Side-chain swaps in a minibinder against YbaB

The starting design was a helical minibinder of 76 residues, modelled against the DNA-binding protein YbaB from Micromonosporaceae. Every structure and outcome here was computed, and no affinity was measured.

Target sequence: MTSGGLPDFRQLTEHLSQLTADMQRTQEEFAAADVYGGSPDGLVRATMRSGKLAALTIDPTAMGQDSTRLAAQVLAAVQDCEVRSAELLMRRTGPMNQAMEKVIGEIASPPR

Starting binder: PSEAERIVRRASRRAERARGPQARAQVILAFEREVRRSRDGFSEADAELIREVLRRNFGFSPEYAKALFDELMRPA

The two are predicted to dock like this:
């Protein structure tokens, strides 16, 4: 006779434990990964690591632009890198967060 | 205070601070681990305190709380 139609708590907590271990590993991999972004003209490249700007490379030919135009290209490269970094993190962690929410919901009822 | 009381207090403090599903998951897993480690020494009053935490701090319905309590206290 199985327990009264409710999910096996041990099975749920074992699944939850696996998800948290996978999430930790994913977060460590993200923290170690280089993420690249570039300016529209391709002359500026930004590198982010752990959500922080780690490097900036400007092609020497870009140095012929006036300072306002160059600054705009640098900003665009950094913003591109920020977007790609956020997308990578979301892609890697989003499904695991959703799975955790589902398992937690099966373990617990909504509060009243 | 008994070990059950200490487990309940830790679980409650952790639950109040937990943000997002990963943190909530860790609270649940730590609670389960601590109860399993100590359950052989629980009195009937200790067991009731654990059951109440499942109901109040984790929001279980009474039937879910009973089922989870029975599973959690099952011999290894």
């Amino acid at each position: 006779m199985t327990s009264g139609g409710l999910p096996d708590f041990r099975q749920l907590t074992e699944h939850l434990s696996q998800l948290t271990a996978d999430m930790q590993r994913t977060q460590e991999e993200f923290a170690a990964a280089d993420v690249y972004g570039g300016s529209p003209d391709g002359l500026v490249r930004a590198t982010m690591r752990s959500g922080k700007l780690a490097a900036l490379t400007i092609d020497p030919t870009a140095m012929g632009q006036d300072s306002t135009r160059l600054a705009a290209q640098v900003l665009a490269a950094v913003q591109d890198c920020e977007v790609r970094s956020a997308e990578l993190l979301m892609r890697r962690t989003g499904p695991m967060n959703q799975a955790m929410e589902k398992v937690i919901g099966e373990i617990a009822s909504p509060p009243r | 205070p008994s070990e059950a009381e200490r487990i309940v207090r830790r679980a409650s403090r952790r639950a109040e601070r937990a943000r997002g599903p990963q943190a909530r998951a860790q609270v649940i897993l730590a609670f389960e681990r601590e109860v399993r480690r100590s359950r052989d020494g629980f009195s009937e009053a200790d067991a009731e305190l654990i059951r109440e935490v499942l109901r109040r701090n984790f929001g279980f319905s009474p039937e879910y709380a009973k089922a989870l309590f029975d599973e959690l206290m099952r011999p290894a």

The binder sat on the target mainly through its second and fourth helices. In helix 2, P21 lay against the target's N97, M100 and E101, Q22 reached M23, Q27 and M100, and R24 paired with E101. Further along, A25, I28, L29 and E32 covered a patch made of the target's T13, L16, S17 and I104. The binder's loop residue F60 rested on target I107 and A108, while helix 4 met target L6 and F9. A script chose the swaps, and each step was made on, and compared with, the best design so far, which I call the working design.

1. The first step combined E32F and E71V. E32, in helix 2, had packed against and hydrogen-bonded to the target's T13, while E71, in helix 4, had touched target F9 and sat near the like-charged D8. Together the swaps were predicted to weaken binding greatly, and the model could not place the variant reliably. Phenylalanine cannot keep that hydrogen bond and valine is a poor helix former, so either could have contributed.

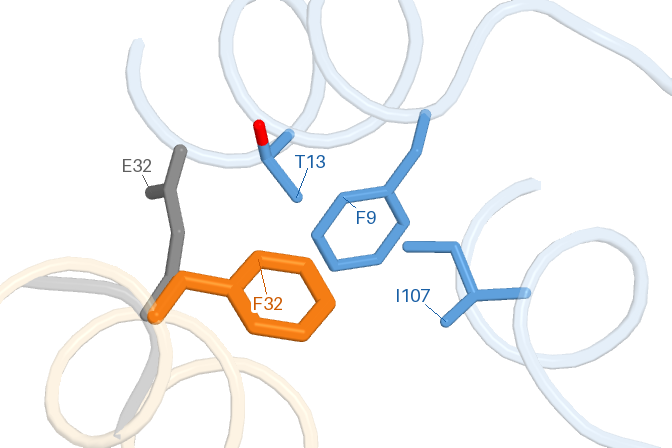
E32F overlaid on the earlier design's pose near target F9, T13 and I107, with the old side chain gray, the new one orange and target residues blue. Dashes in these pictures mark polar contacts in a single prediction; the text follows the consensus of the predictions, so the two can differ.

2. L29A shortened a helix 2 leucine that had lain across the target's T13, L16 and S17. The result was a large predicted loss, with no dependable binding pose. Alanine suits a helix well, so the likelier cause was that its methyl group could not cover the surface leucine had filled.

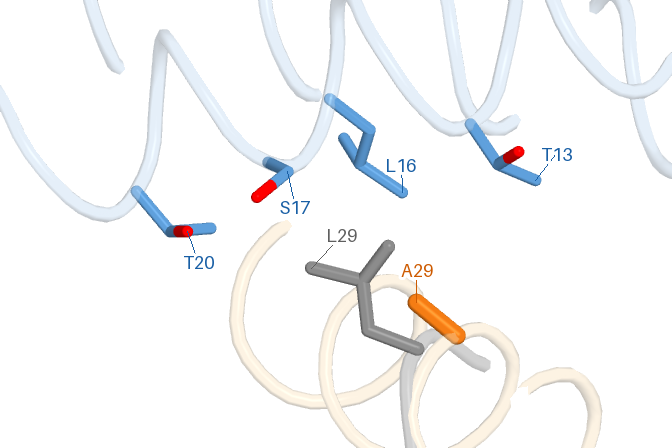
L29A superimposed on the earlier pose, with target T13, L16, S17 and T20.

3. E71Y replaced the helix 4 glutamate beside target F9 and D8. Predicted binding was sharply reduced, and the binder's position became uncertain. Removing a possible repulsion and offering F9 an aromatic partner sounds attractive, but the target's R10 was also nearby. The glutamate's charge may have been useful there, or the ring may have fitted poorly.

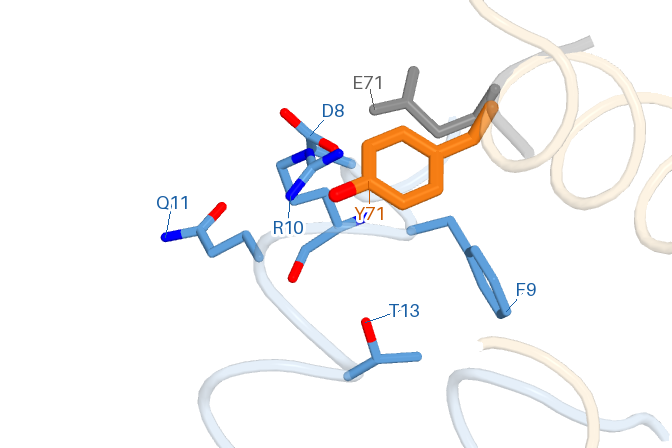
E71Y laid onto the earlier pose beside target D8, F9 and R10.

4. A25H and L29F enlarged side chains one turn apart in helix 2. A25 had touched the target's L16, and L29 had touched T13, L16 and S17. The pair was predicted to impair binding severely, leaving no trustworthy complex to inspect. Two rings probably crowded the surface around L16, though their separate effects are unknown.

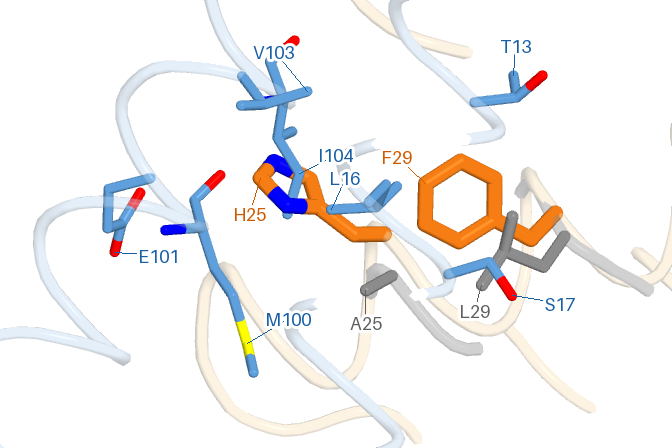
A25H and L29F shown on the earlier pose, with target T13, L16, S17, M100 and I104.

5. L68I and E71M changed helix 4 residues that had both packed against target F9, with E71 also close to D8. The predicted effect was strongly negative, and no reliable pose emerged. Isoleucine branches close to the backbone and may have met F9 less well, while methionine removed the charge at 71, as tyrosine had. Either explanation remained possible.

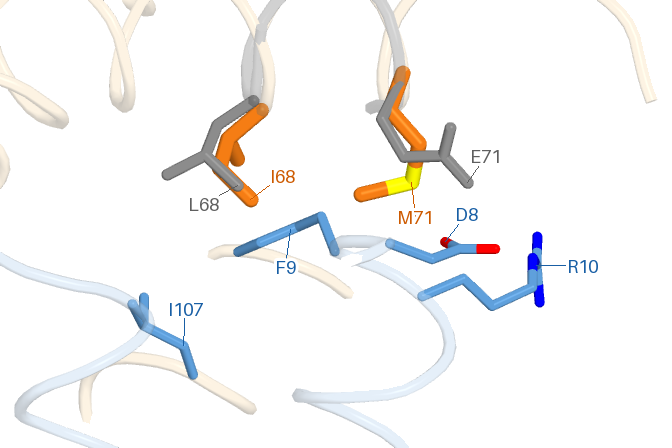
L68I and E71M placed on the earlier pose near target D8, F9, R10 and I107.

6. Y64N and A67S put small polar side chains at helix 4 positions that had rested on L6, in a loop near the target's N-terminus. Predicted binding was reduced, and the docking was uncertain. Asparagine has less reach than tyrosine, and serine is a less natural partner for leucine than alanine is, so the pair may have loosened this edge of the interface.

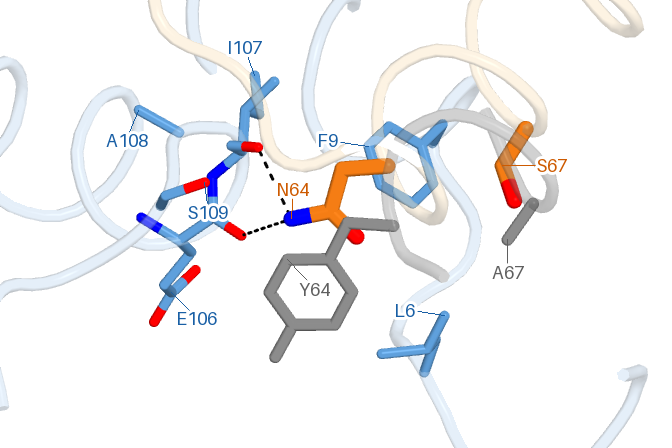
Y64N and A67S with target L6, F9 and E106 through S109.

7. S61L altered the binder loop leading into helix 4, where the serine had made no consistent contact with the target. This brought a large predicted loss, and the model did not settle on a pose. The contacts do not explain it. One possibility is that serine capped the start of the helix with a hydrogen bond, which leucine's side chain cannot do.

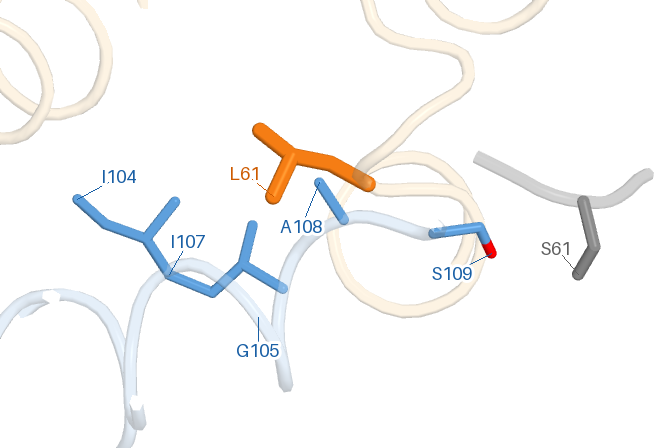
S61L overlaid on the earlier pose, with target I104, I107, A108 and S109.

8. Y64I and E71D shortened the helix 4 side chains that had touched target L6 and F9, respectively. The combination was predicted to weaken binding and gave no convincing pose. Aspartate kept the negative charge but held it nearer the backbone, and isoleucine offered neither tyrosine's length nor its polar tip. Lost reach at either position could account for the result.

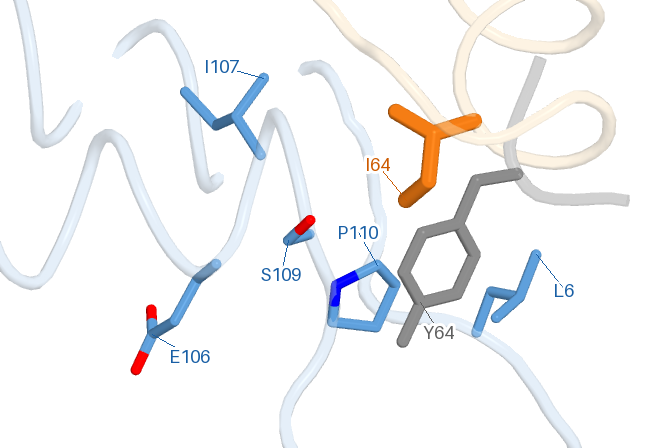
Y64I with target L6, E106, I107, S109 and P110.

9. E32A trimmed away the helix 2 glutamate that had packed on and hydrogen-bonded to the target's T13. Predicted binding was greatly reduced, with the binder no longer reliably placed. Unlike step 1, this swap stood alone, so the loss could be traced to position 32. The hydrogen bond probably mattered, although alanine removed the packing too.

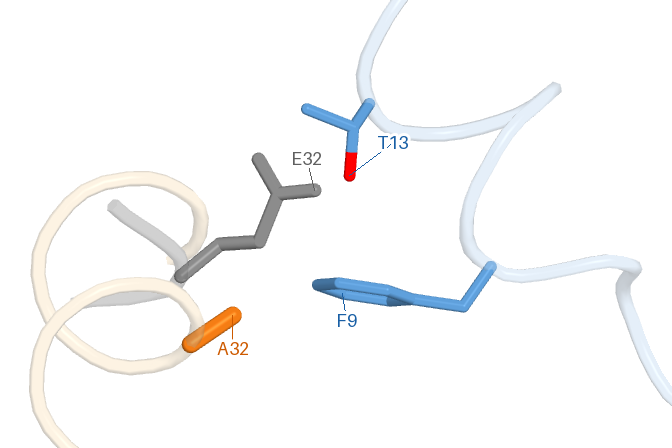
E32A beside target F9 and T13.

10. F60M exchanged a ring for a flexible chain in the binder loop, where F60 had rested on target I107 and A108. The swap was predicted to improve binding and entered the working design. M60 kept the same partners, and the binder's E32 picked up a contact with target F9. Methionine may have moulded better to the end of the target's helix, letting the rest of the binder settle more closely.

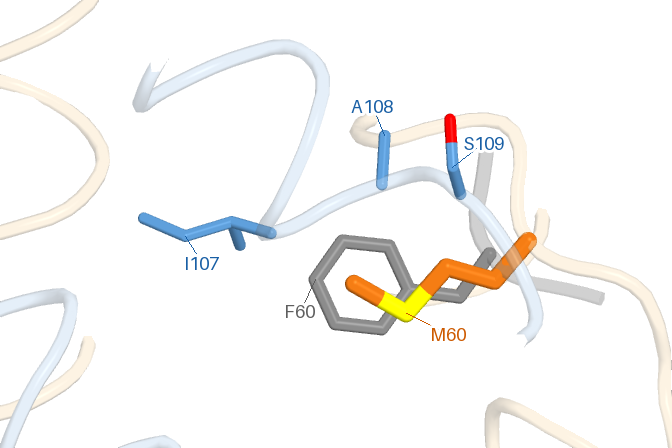
F60M with target I107, A108 and S109.

11. Q26M and A76L changed residues at the margins. Q26, in helix 2, had only grazed the target's T20, and the C-terminal A76 had hardly reached target R10. Predicted binding was essentially unchanged, so neither swap was kept. M26 did pack on T20, while L76 remained peripheral. Meanwhile the binder's Y64 and A67 lost contact with target P7 and L6, respectively, which may have offset the added packing.

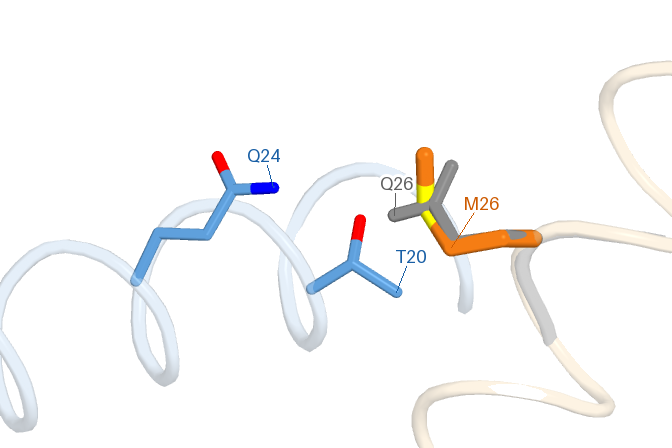
Q26M near target T20 and Q24.

12. F58V and R74Y also involved residues with little hold on the target. F58, in helix 3, had brushed target A108, and R74, in the binder's tail, had just reached target D8 and R10. The predicted effect was strongly negative, with no credible pose. Such faint contacts do not account for that. F58 may have supported the binder's own fold, but the paired swap could not show this.

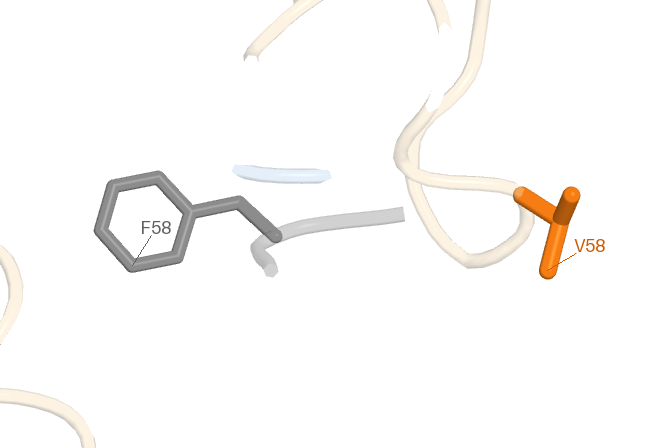
F58V laid onto the earlier pose, with no target residue near enough to draw.

13. Y64R replaced the helix 4 tyrosine, which in the working design lay among the target's L6, P7 and A108 through P111 and hydrogen-bonded to the backbone of E106 and S109. This was a predicted gain, and R64 was carried forward alongside M60. The arginine hydrogen-bonded to the backbone of target E106 and I107 and packed on P110, while the binder's A67 lost touch with target L6. Packing had shrunk, so the benefit probably came from placing a positive, hydrogen-donating group by the exposed carbonyls at the end of a target helix. The shorter asparagine and isoleucine tried earlier could not have offered that.

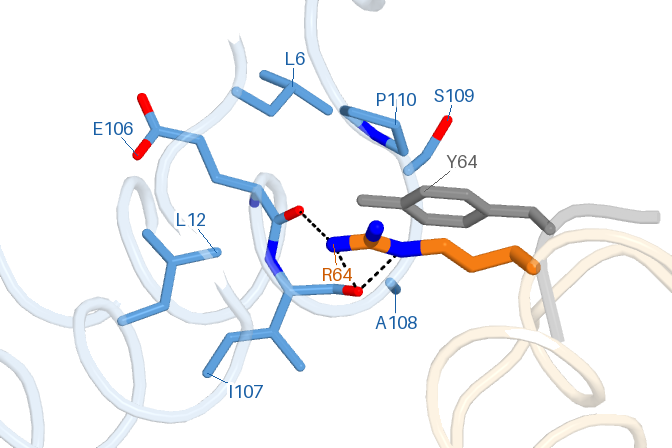
Y64R with target L6, E106, I107, A108, S109 and P110.

14. R24Y and L72I came next. R24, in helix 2, had formed a salt bridge with the target's E101, and L72, in helix 4, had packed on target F9. The pair was predicted to impair binding and was dropped. Y24 lay against target I104 and I72 still touched F9, but the salt bridge was gone and the binder's R64 had left target P110. Losing the charge pair is a plausible cause, though L72I may have contributed.

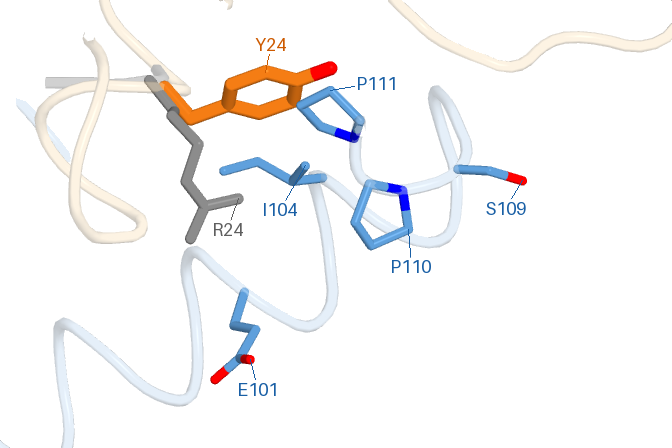
R24Y with target E101, I104, S109, P110 and P111.

15. L29M put a similarly sized but unbranched side chain at the helix 2 position over target T13, L16 and S17. It was predicted to weaken binding greatly, and the pose could no longer be trusted. Alanine had also lost here, as had phenylalanine in a pair, so this patch seemed to need leucine's particular shape as well as its hydrophobicity.

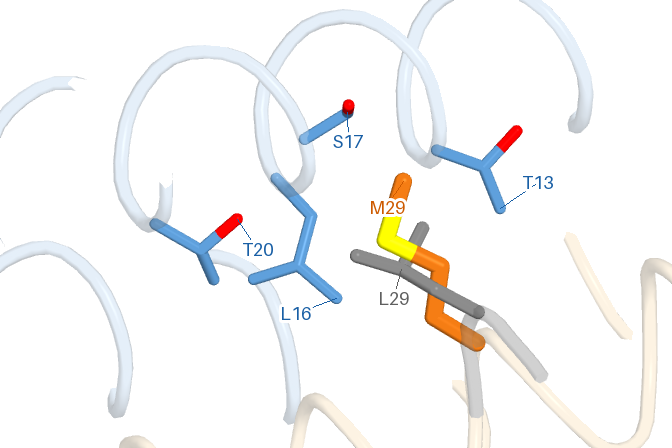
L29M superimposed on the earlier pose, with target T13, L16, S17 and T20.

16. I28V removed a single carbon from the helix 2 residue that had bridged the target's L16 and I104. A large predicted loss followed, again without a well-defined complex. Both side chains are hydrophobic and branch at the same point, so length was the likely difference. Valine probably fell short of filling the space between the two target helices.

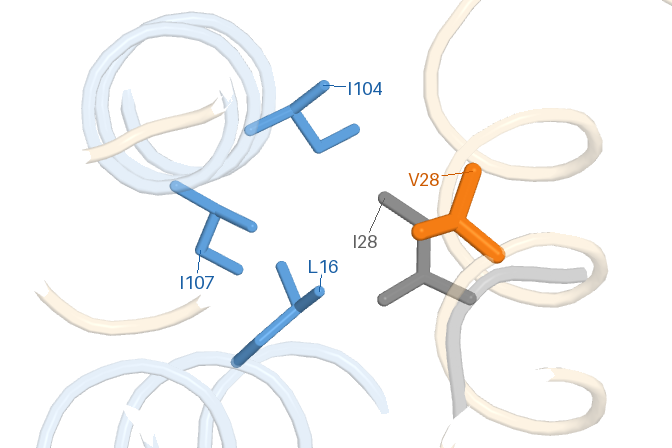
I28V shown on the earlier pose between target L16, I104 and I107.

17. Q22Y and L68F introduced rings at opposite ends of the interface. Q22, in helix 2, had packed on target M23 and M100 and hydrogen-bonded to Q27, while L68, in helix 4, had packed on target F9. The swaps were predicted to strengthen binding, and both joined the working design. Y22 gave up the hydrogen bond but added target T20 to its partners, and F68 spread across target F9, T13 and I107. Elsewhere, the binder's L29, R64 and A67 gained contact with target T20, P7 and L6, respectively, while E32 and L72 let go of target F9. Broader coverage of largely nonpolar surface probably helped, but neither ring was tested alone.

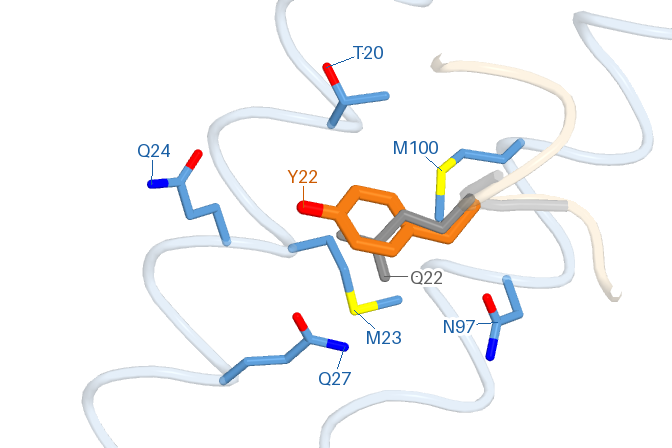
Q22Y with target T20, M23, Q24, Q27, N97 and M100.

18. E3A removed a charge from helix 1, at a position that had no regular contact with the target. Predicted binding was about the same, and the working design kept E3. The alanine also stayed clear of the target. The binder's R64 gained a contact with target A108, probably a minor shift in the model given the distance from the swap.

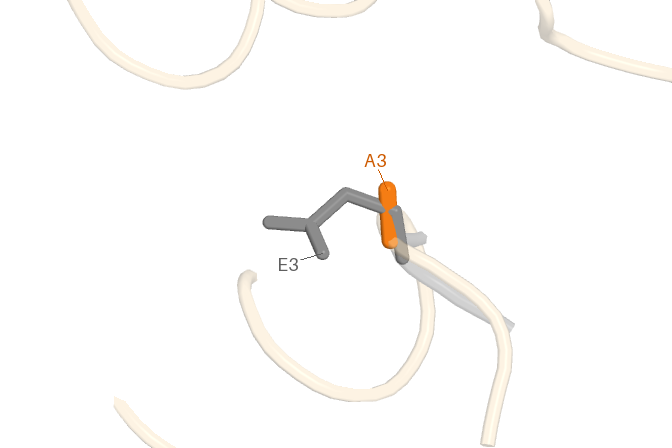
E3A, with no target residue close enough to be shown.

19. S2T added a methyl group near the binder's N-terminus, where serine had likewise stayed off the target. The predicted effect was neutral, and the swap was not retained. T2 found no steady partner, as might be expected of a conservative change outside the interface. The binder's R24 lost a contact with target I104, with no evident consequence.

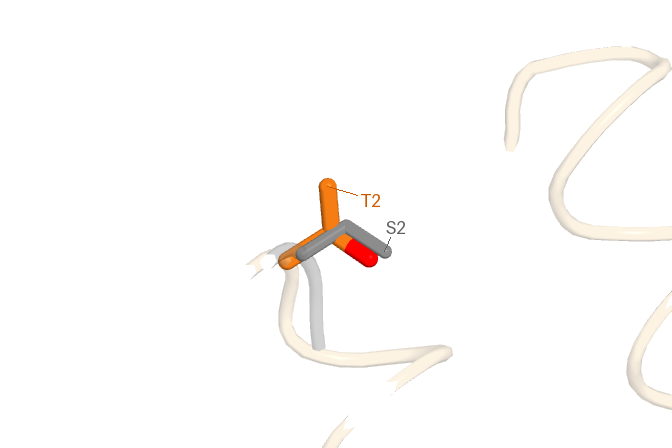
S2T, with no target residue within drawing range.

The best design overall came from step 17 and carried Q22Y, F60M, Y64R and L68F. Its predicted binding was greatly improved over the start, and its interface was modelled with confidence. In that model the binder's E71 formed a salt bridge with target R10, which may help explain the earlier losses at that position. R24 lay on target I104 without its earlier salt bridge, and R64 touched target P7 and F9 while still bonding to the backbone of E106.

Final binder: PSEAERIVRRASRRAERARGPYARAQVILAFEREVRRSRDGFSEADAELIREVLRRNFGMSPERAKAFFDELMRPA

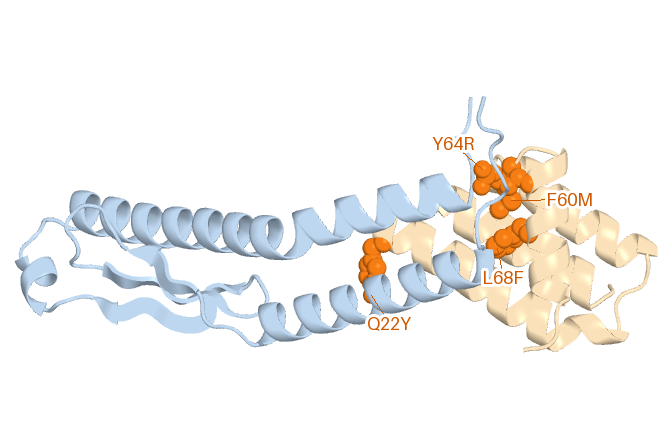
The whole final complex, with the target pale blue, the binder pale orange and side chains that differ from the start as orange spheres.

For this target, the predictions favor a closely fitted hydrophobic center, with the binder's I28 between target L16 and I104 and its L29 across T13, L16, S17 and T20. They also favor glutamate at binder position 32 for target T13, and at 71 beside target F9 and R10. At the end of the target helix around E106 to A108, they prefer a flexible methionine at 60 and an arginine at 64 that can reach the backbone. Aromatic residues at 22, over target M23 and M100, and at 68, over target F9 and I107, were favored as a pair.

The predictions argue against reshaping 28 or 29, even conservatively, removing either glutamate, or replacing S61 with leucine. Evidence for keeping A25 small and leaving R24 and F58 alone is less certain, since it came only from paired swaps. The changes tried at the binder's termini and at position 26 offered no predicted benefit.